Target, a flavin reductase from Actinomycetes (possibly a single domain of it): MIVASPRPGSFVHALAEAAASTLSEAGHEVRFHDLYVERFNPVLDPAEAATTRTADESAFTVGADPLTTRHRRELYTADTLVVAHPNWWGKPPAIMAGWIDRVIVAGVAYRLDSAEGEPTCLLRLQRLIVLNTGDTAPERESKVFGDPLSAIWERCIGAYLGDATVERLLASPLSGSSPEQRETWLARARRIAAPG

Starting binder, a 123-residue nanobody: QVQLVESGGGLVQPGGSLRLSCAASGRTSGILVMNWVRQPPGKGLEWVSGIYRFSGMTVYADSVEGRFTIIRDNDKKMVYLQMTSLKTEDTAVYYCAKDIIDFSDSDIELDSEGQGTQVTVSS

The predicted pose of the binder on its target:
């Protein structure tokens, strides 16, 4: 579980908590990470910028502080990844983007034999769950902006995750939503998190 | 149904400390977050602090951050509010409540007709 929202008690946190508690009740061991609380370093070291890398022990530690190494090892062994963040300018927050850059790396998550080759997934991941908040209605997000978060998670990143299924919730528009609408989104987060 | 019972209030001097307790009974498995709210004399309800049941993440109102600590014990179905450096402005009836989720929303309703626990800070 990876959460990126700068304010504790945001609706992003509520969505993440609902998903995490559901997975825990179903018997999963949940590793919960709030990137802002952990002060995750989003800045890539030059040694980490390799297009190809041997899938061995060095891939987990290259250019990494202990926290980044832990995230890489946890991702490598996970069956389910949950990410929760707001829609900021059609993208994840900078700290989440840095997590993608530093954790979903060659030799840990995927292998490329050449820059033009198809990636080979190295993960055991079966599910990616994406929990987003936003202020634009889903129809307008898709029609006017092309829904770039869907493209990032479901296509760009999803292409590197092998046979893992991608399930995404967009709680939008959040501003001006009723308590009933927010409960509906929380119930959906619980249903998505539930096995099967 | 969940029942929430507050205790531990009292009279204390400015700068003093007090620990409030909230005992939960009944079906607690669906609770997402536990909260403390307060009602100062002649004023409406004011959110104070919250703690998530799974992650243990804590959130505080600006007016109490650094002075109050919310603590949970899920096995005992207890939530506590450790108050230090108390000020006369902290005088209020304190209630615990479940599932106040969006802290930017100022509309607070209590889950039941609880008595709360009175905290009075006076020299």
């Amino acid at each position: 579980m990876i959460v990126a929202s700068p304010r504790p008690g945001s609706f992003v946190h509520a969505l993440a908590e609902a998903a995490a508690s559901t997975l825990s009740e179903a018997g999963h061991e949940v590793r919960f990470h709030d990137l802002y609380v952990e002060r995750f370093n989003p800045v890539l070291d030059p040694a980490e910028a390799a297009t190809t890398r041997t899938a061995d022990e060095s891939a987990f530690t290259v250019g990494a502080d202990p926290l980044t190494t832990r995230h890489r090892r946890e991702l490598y062994t996970a069956d389910t990844l949950v990410v929760a963040h707001p829609n900021w300018w059609g993208k994840p927050p900078a700290i989440m983007a840095g997590w993608i850059d530093r954790v979903i790396v060659a030799g840990v998550a995927y292998r490329l034999d050449s820059a033009e080759g198809e990636p080979t997934c190295l993960l055991r991941l079966q599910r990616l769950i994406v929990l987003n908040t936003g202020d634009t209605a889903p129809e307008r997000e898709s029609k006017v902006f092309g829904d770039p978060l869907s493209a990032i998670w479901e296509r760009c990143i999803g292409a590197y995750l092998g046979d893992a299924t991608v399930e995404r919730l967009l709680a939008s528009p959040l501003s001006g939503s009723s308590p009933e609408q927010r409960e509906t989104w929380l119930a959906r987060a619980r249903r998505i998190a539930a096995p099967g | 149904q969940v029942q929430l019972v507050e205790s531990g209030g009292g009279l204390v001097q400015p700068g003093g400390s007090l620990r409030l307790s909230c005992a939960a009974s009944g079906r607690t498995s669906g609770i997402l977050v536990m909260n403390w709210v307060r009602q100062p004399p002649g004023k409406g309800l004011e959110w104070v602090s919250g703690i998530y049941r799974f992650s243990g993440m804590t959130v505080y109102a600006d007016s109490v951050e650094g002075r109050f600590t919310i603590i949970r014990d899920n096995d005992k179905k207890m939530v506590y509010l450790q108050m230090t450096s108390l000020k006369t402005e902290d005088t209020a009836v304190y209630y615990c409540a479940k599932d106040i989720i969006d802290f930017s929303d100022s509309d607070i309703e209590l889950d039941s007709e609880g008595q709360g626990t009175q905290v009075t800070v006076s020299s």

The site combined a target loop (Pro8, Gly9), helical residues (Phe11, His13, Glu17, Ala18, Ala20, Ser21, Ser24, Leu186), and Val30 and Phe32. Binder Leu32, Tyr52, Phe54 and Ser55 surrounded target Glu17, while binder Met57, Val59 and Phe103 met the loop and Ile101 reached the helices.

Numbering runs sequentially along each chain and follows no antibody scheme. Nothing here was measured; every structure and outcome was computed. Each design was made from the best one so far, called the template.

The first edit, F103M, replaced a ring that rested on target Gly9. It likely gave a better binder than the template and was kept. Met103 only grazed Gly9, but binder Tyr52 gained a hydrogen bond to the backbone of target Pro8 and contact with His13. The flexible side chain may have let its neighbours settle closer.

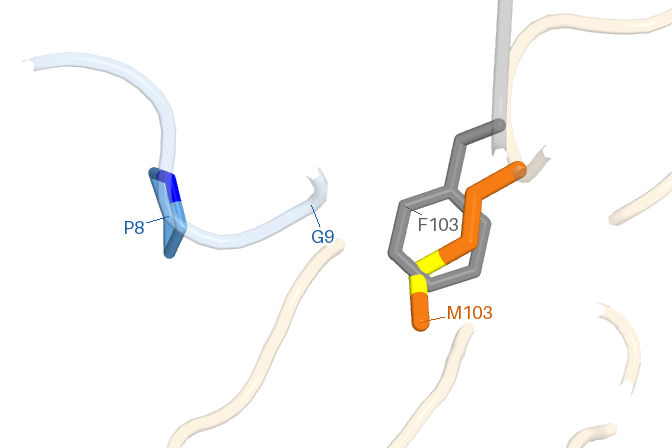
F103M beside target Pro8 and Gly9, with the old side chain gray, the new one orange and target residues blue. Each close-up shows one of several predicted models, with close polar atoms joined by dashes; the discussion ignores those that don't recur across predictions.

S55P changed a serine that touched target Phe32 and hydrogen-bonded to Glu17 through both backbone and side chain. Predicted affinity was sharply reduced, and the binder could not be placed reliably. Proline has neither a backbone NH nor a hydroxyl, so it probably forfeited both bonds.

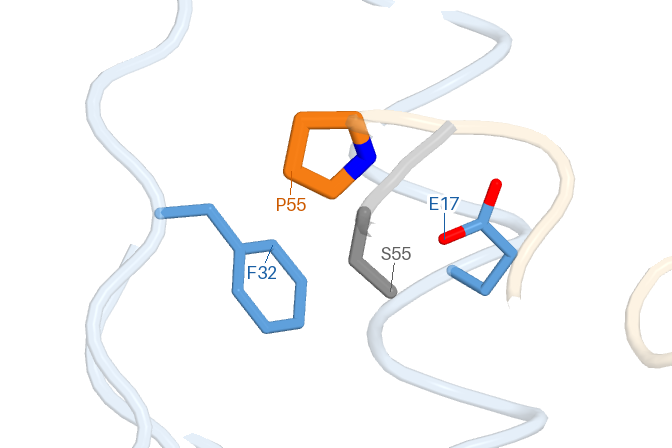
S55P with target Glu17 and Phe32.

L32I altered a leucine that now lay against target Ala14, Glu17, Ala18 and Leu186. Set against the template, this design was about equal in predicted binding and was not adopted. Ile32 retained only Leu186, which binder Ile101 no longer reached. The lost packing apparently contributed little.

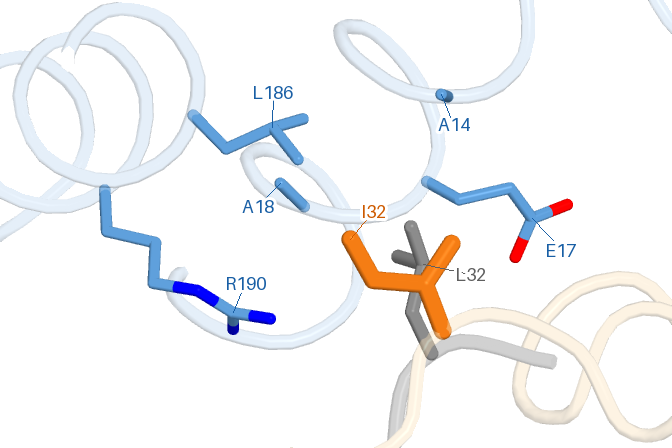
L32I with target Ala14, Glu17, Ala18 and Leu186.

Y52F removed the hydroxyl from a tyrosine that hydrogen-bonded to the target's Pro8 backbone and touched His13 and Glu17. The design was likely on par with the template, so tyrosine stayed. Phe52 lost the bond but kept the packing and added Gly9. Binder Val59 lost target Gly9, and binder Ile101 traded target Leu186 for Ala14. The ring seemed to matter more than its hydroxyl.

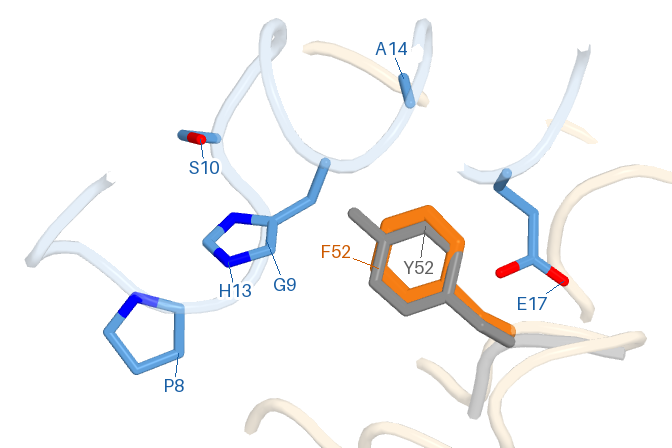
Y52F with target Pro8, Gly9, His13 and Glu17.

M57Q put an amide in place of a methionine touching target Pro8, His13 and Asp34. Computed affinity was essentially unchanged, and the template kept methionine. Gln57 exchanged that packing for a hydrogen bond to Asp34, perhaps an even trade.

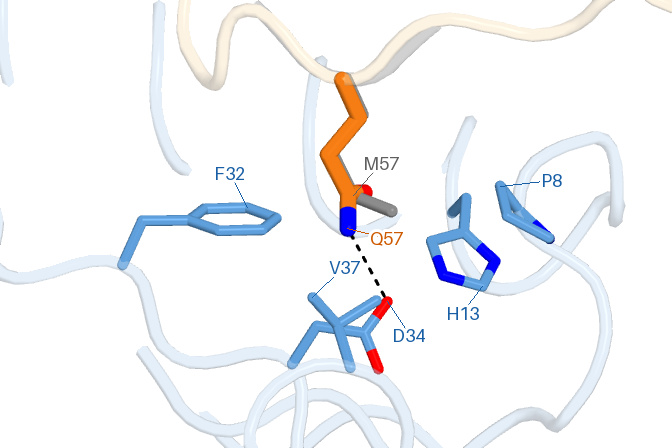
M57Q with target Pro8, His13 and Asp34.

Y52L removed the aromatic side chain that bridged the target's Pro8 backbone, His13 and Glu17. Compared with the template, its modelled binding was far inferior. Leu52 reached only Glu17, and binder Val59 lost target Gly9, although binder Leu32 gained target Arg182. Leucine was probably too short to cover the surface under the ring.

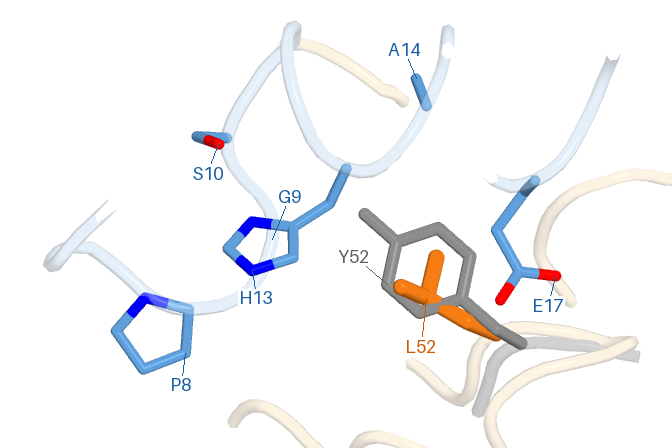
Y52L with target Pro8, Gly9, His13 and Glu17.

I101W enlarged a residue nestled against target Phe11 and Leu186. This was likely a much poorer binder than the template. No dependable model of the complex emerged, though the rigid indole may simply have been too bulky for the space.

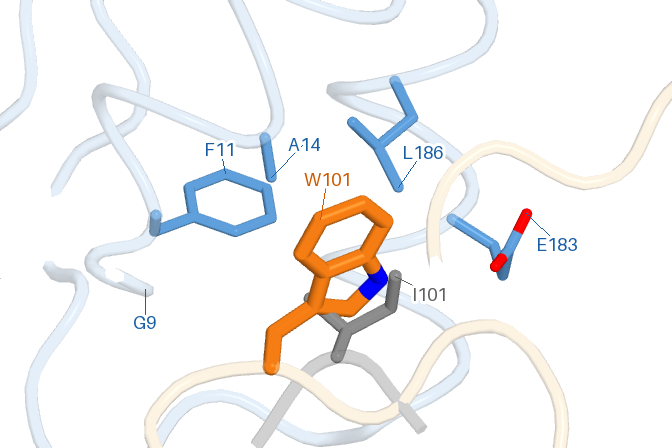
I101W with target Phe11, Ala14 and Leu186.

F54Y added a hydroxyl to a ring lying across target Ala20, Ser21, Ser24, Val30 and Phe32, at a position whose backbone bonded to Glu17. Predicted affinity was reduced. Tyr54 preserved all these contacts, so they did not explain the drop. One possibility was the cost of pulling a hydroxyl out of water without giving it a partner.

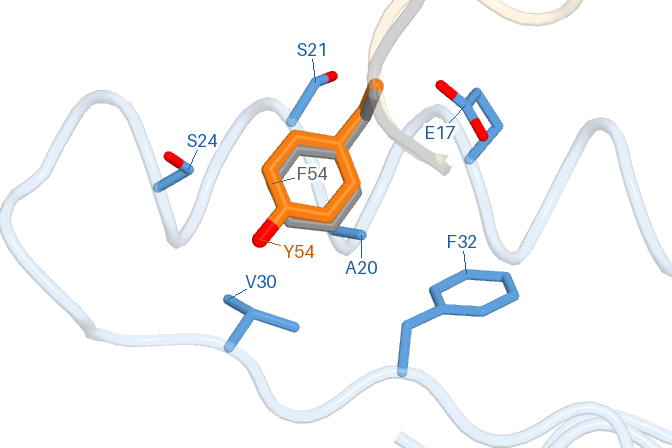
F54Y with target Glu17, Ala20, Ser21, Ser24, Val30 and Phe32.

Y52W brought a larger ring system to where tyrosine bonded to the target's Pro8 backbone and touched His13 and Glu17. Its computed binding was superior to the template's, and it became the new template. Trp52 kept those interactions and added target Gly9 and Ala14, while binder Ile101 lost target Leu186. The indole probably helped by covering more surface while still offering a hydrogen-bond donor.

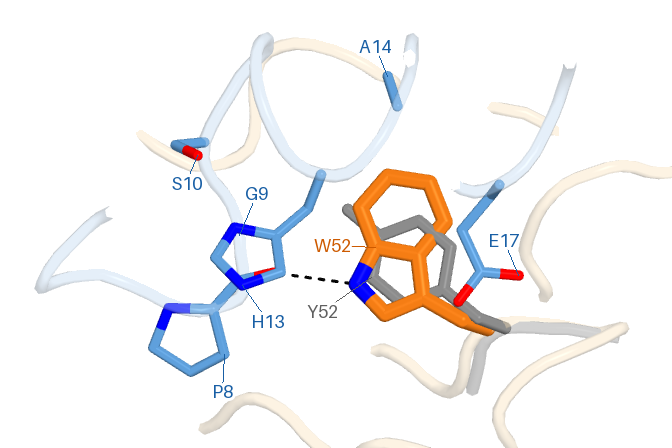
Y52W with target Pro8, Gly9, His13, Ala14 and Glu17.

M103L swapped a methionine, by now resting on target Gly9, for a branched side chain. The design likely bound about as well as the template, and methionine remained. Leu103 made the same contact, suggesting that either aliphatic shape could serve.

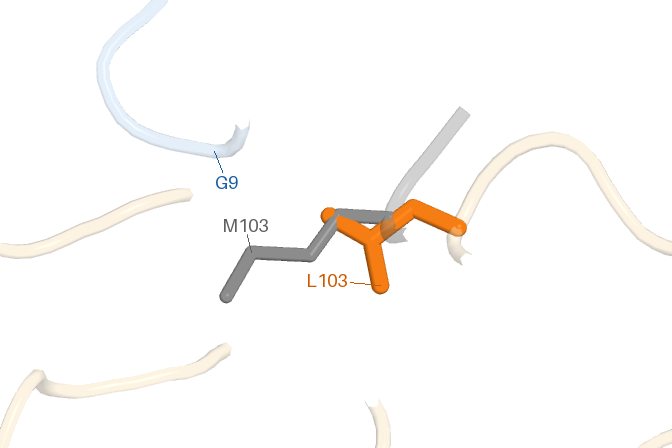
M103L with target Gly9.

S55R placed a positive charge where serine hydrogen-bonded to target Glu17 and touched Phe32. Modelled affinity fell steeply, and the binder's position became uncertain. Arginine can pair with glutamate, but here its length probably disrupted a close fit.

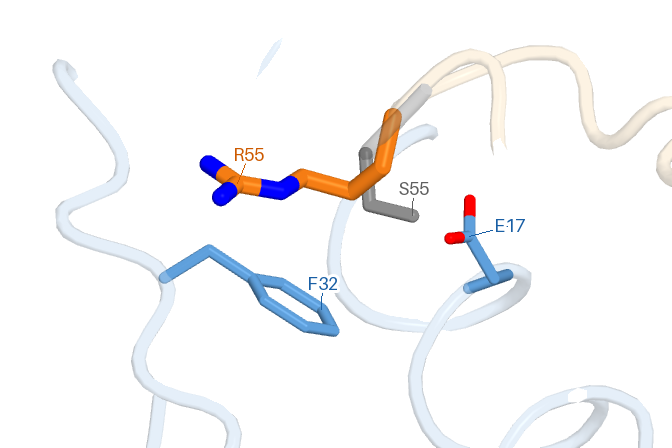
S55R with target Glu17 and Phe32.

M57Q was next made on the Trp52 template, where methionine still touched target Pro8, His13 and Asp34. Against that template, its predicted binding was superior, and the edit was carried forward. Gln57 now pressed against Asp34 as well as hydrogen-bonding to it. Since the same edit had been neutral beside Tyr52, tryptophan may have positioned it more favorably. An edit's value can depend on its neighbours.

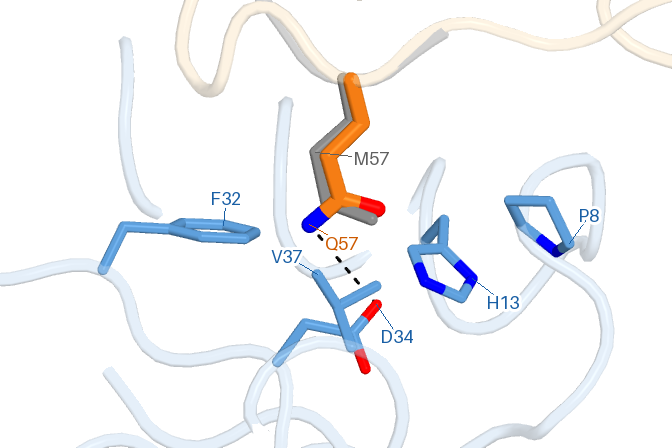
M57Q with target Pro8, His13, Phe32 and Asp34.

W52F shrank the ring that bonded to the target's Pro8 backbone and covered Gly9, His13, Ala14 and Glu17. It likely made a poorer binder than the template. Phe52 lost the bond and Ala14, and binder Gln57 lost its packing against target Asp34. New contacts from binder Leu32 and Phe54, to target Ala14 and Ser21 respectively, apparently did not compensate.

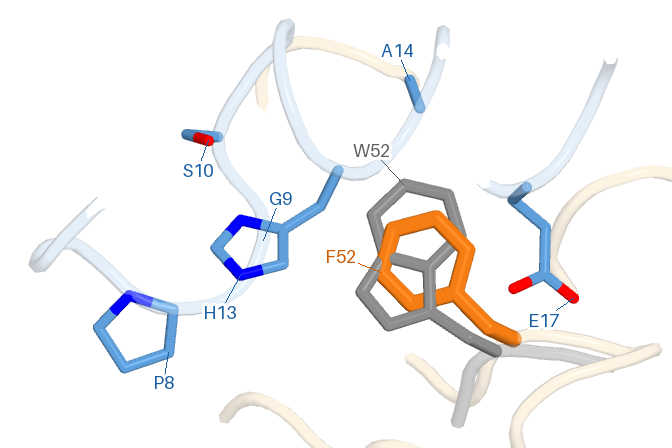
W52F with target Pro8, Gly9, His13, Ala14 and Glu17.

S55R was tried with Gln57 in place, again replacing the serine that engaged target Glu17 and Phe32. Expected affinity was greatly reduced, with no trustworthy arrangement of the complex. The change at position 57 had seemingly made no room for arginine.

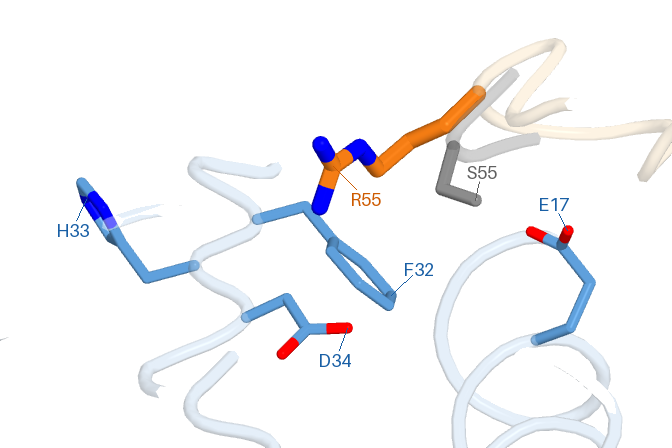
S55R with target Glu17, Phe32, His33 and Asp34.

W52L exchanged the indole spanning target Pro8, Gly9, His13, Ala14 and Glu17 for an aliphatic group. Next to the template, this design's predicted binding was far inferior. Its contacts could not be assigned reliably, but the result echoed Y52L and suggested a need for a broad, flat ring.

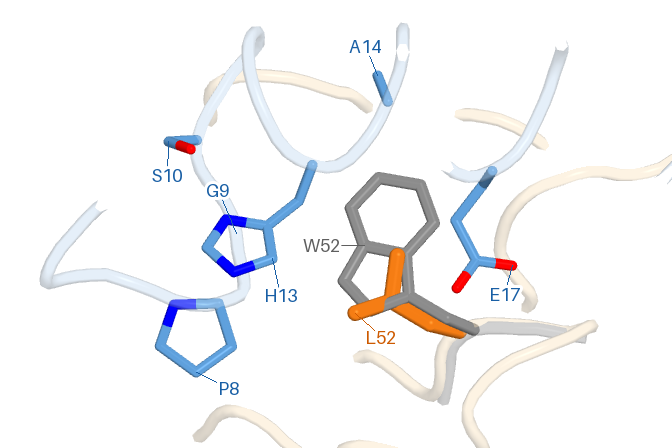
W52L with target Pro8, Gly9, His13, Ala14 and Glu17.

L32P replaced a leucine touching target Glu17, Ala18 and Leu186. The design was likely a much weaker binder than the template and had no well-defined placement. Because isoleucine had shed contacts here at little cost, proline probably acted by distorting the binder's backbone.

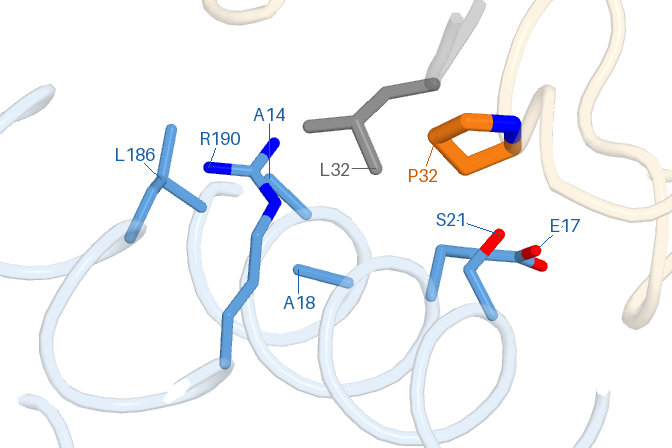
L32P with target Glu17, Ala18 and Leu186.

S55K substituted a long, flexible cation for the serine held against target Glu17 and Phe32. Predicted affinity was severely reduced, and no convincing complex was obtained. Like proline and arginine, lysine presumably could not reproduce serine's compact hydrogen bonding.

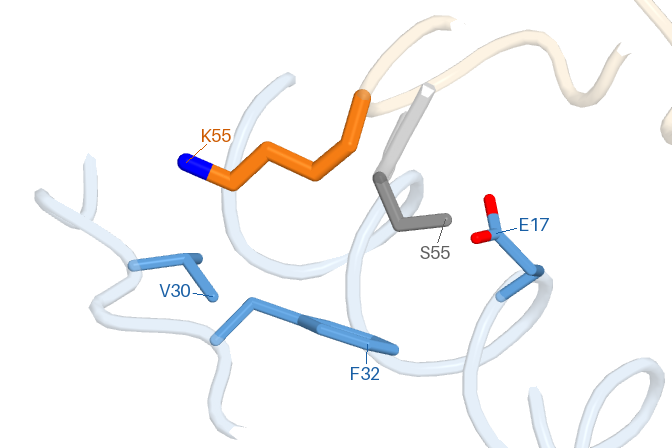
S55K with target Glu17, Val30 and Phe32.

The best design overall carried Y52W/M57Q/F103M: QVQLVESGGGLVQPGGSLRLSCAASGRTSGILVMNWVRQPPGKGLEWVSGIWRFSGQTVYADSVEGRFTIIRDNDKKMVYLQMTSLKTEDTAVYYCAKDIIDMSDSDIELDSEGQGTQVTVSS

It was predicted to bind far better than the starting nanobody, with moderate confidence in the modelled interface.

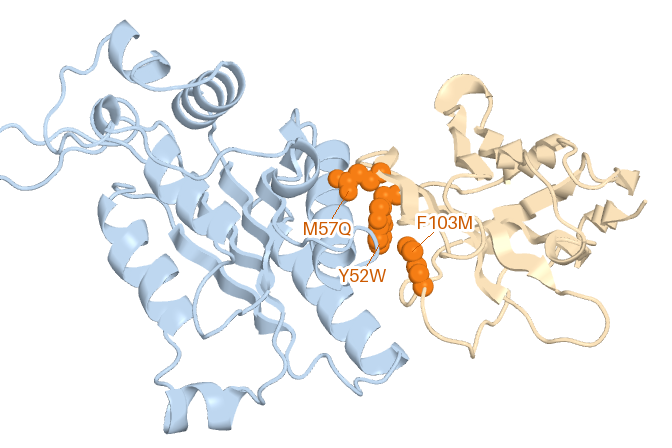
The whole final complex, with the target pale blue, the binder pale orange and the Y52W/M57Q/F103M side chains as orange spheres.

The predictions favored an interface carried by binder positions 52, 54 and 55, gathered around target Glu17. Position 52 needed an aromatic ring, best of all tryptophan, which covered the helix and bonded to the target's Pro8 backbone. Position 54 preferred phenylalanine to tyrosine, and position 55 favored the small, hydrogen-bonding serine. With Trp52 present, glutamine at 57 was preferred for engaging target Asp34.

Around this core, the predictions favored moderately sized hydrophobic side chains: leucine or isoleucine at binder position 32, isoleucine at 101, and methionine or leucine at 103. They argued against proline at 32 or 55, leucine at 52, tryptophan at 101, and long cations at 55, even with a target glutamate close by.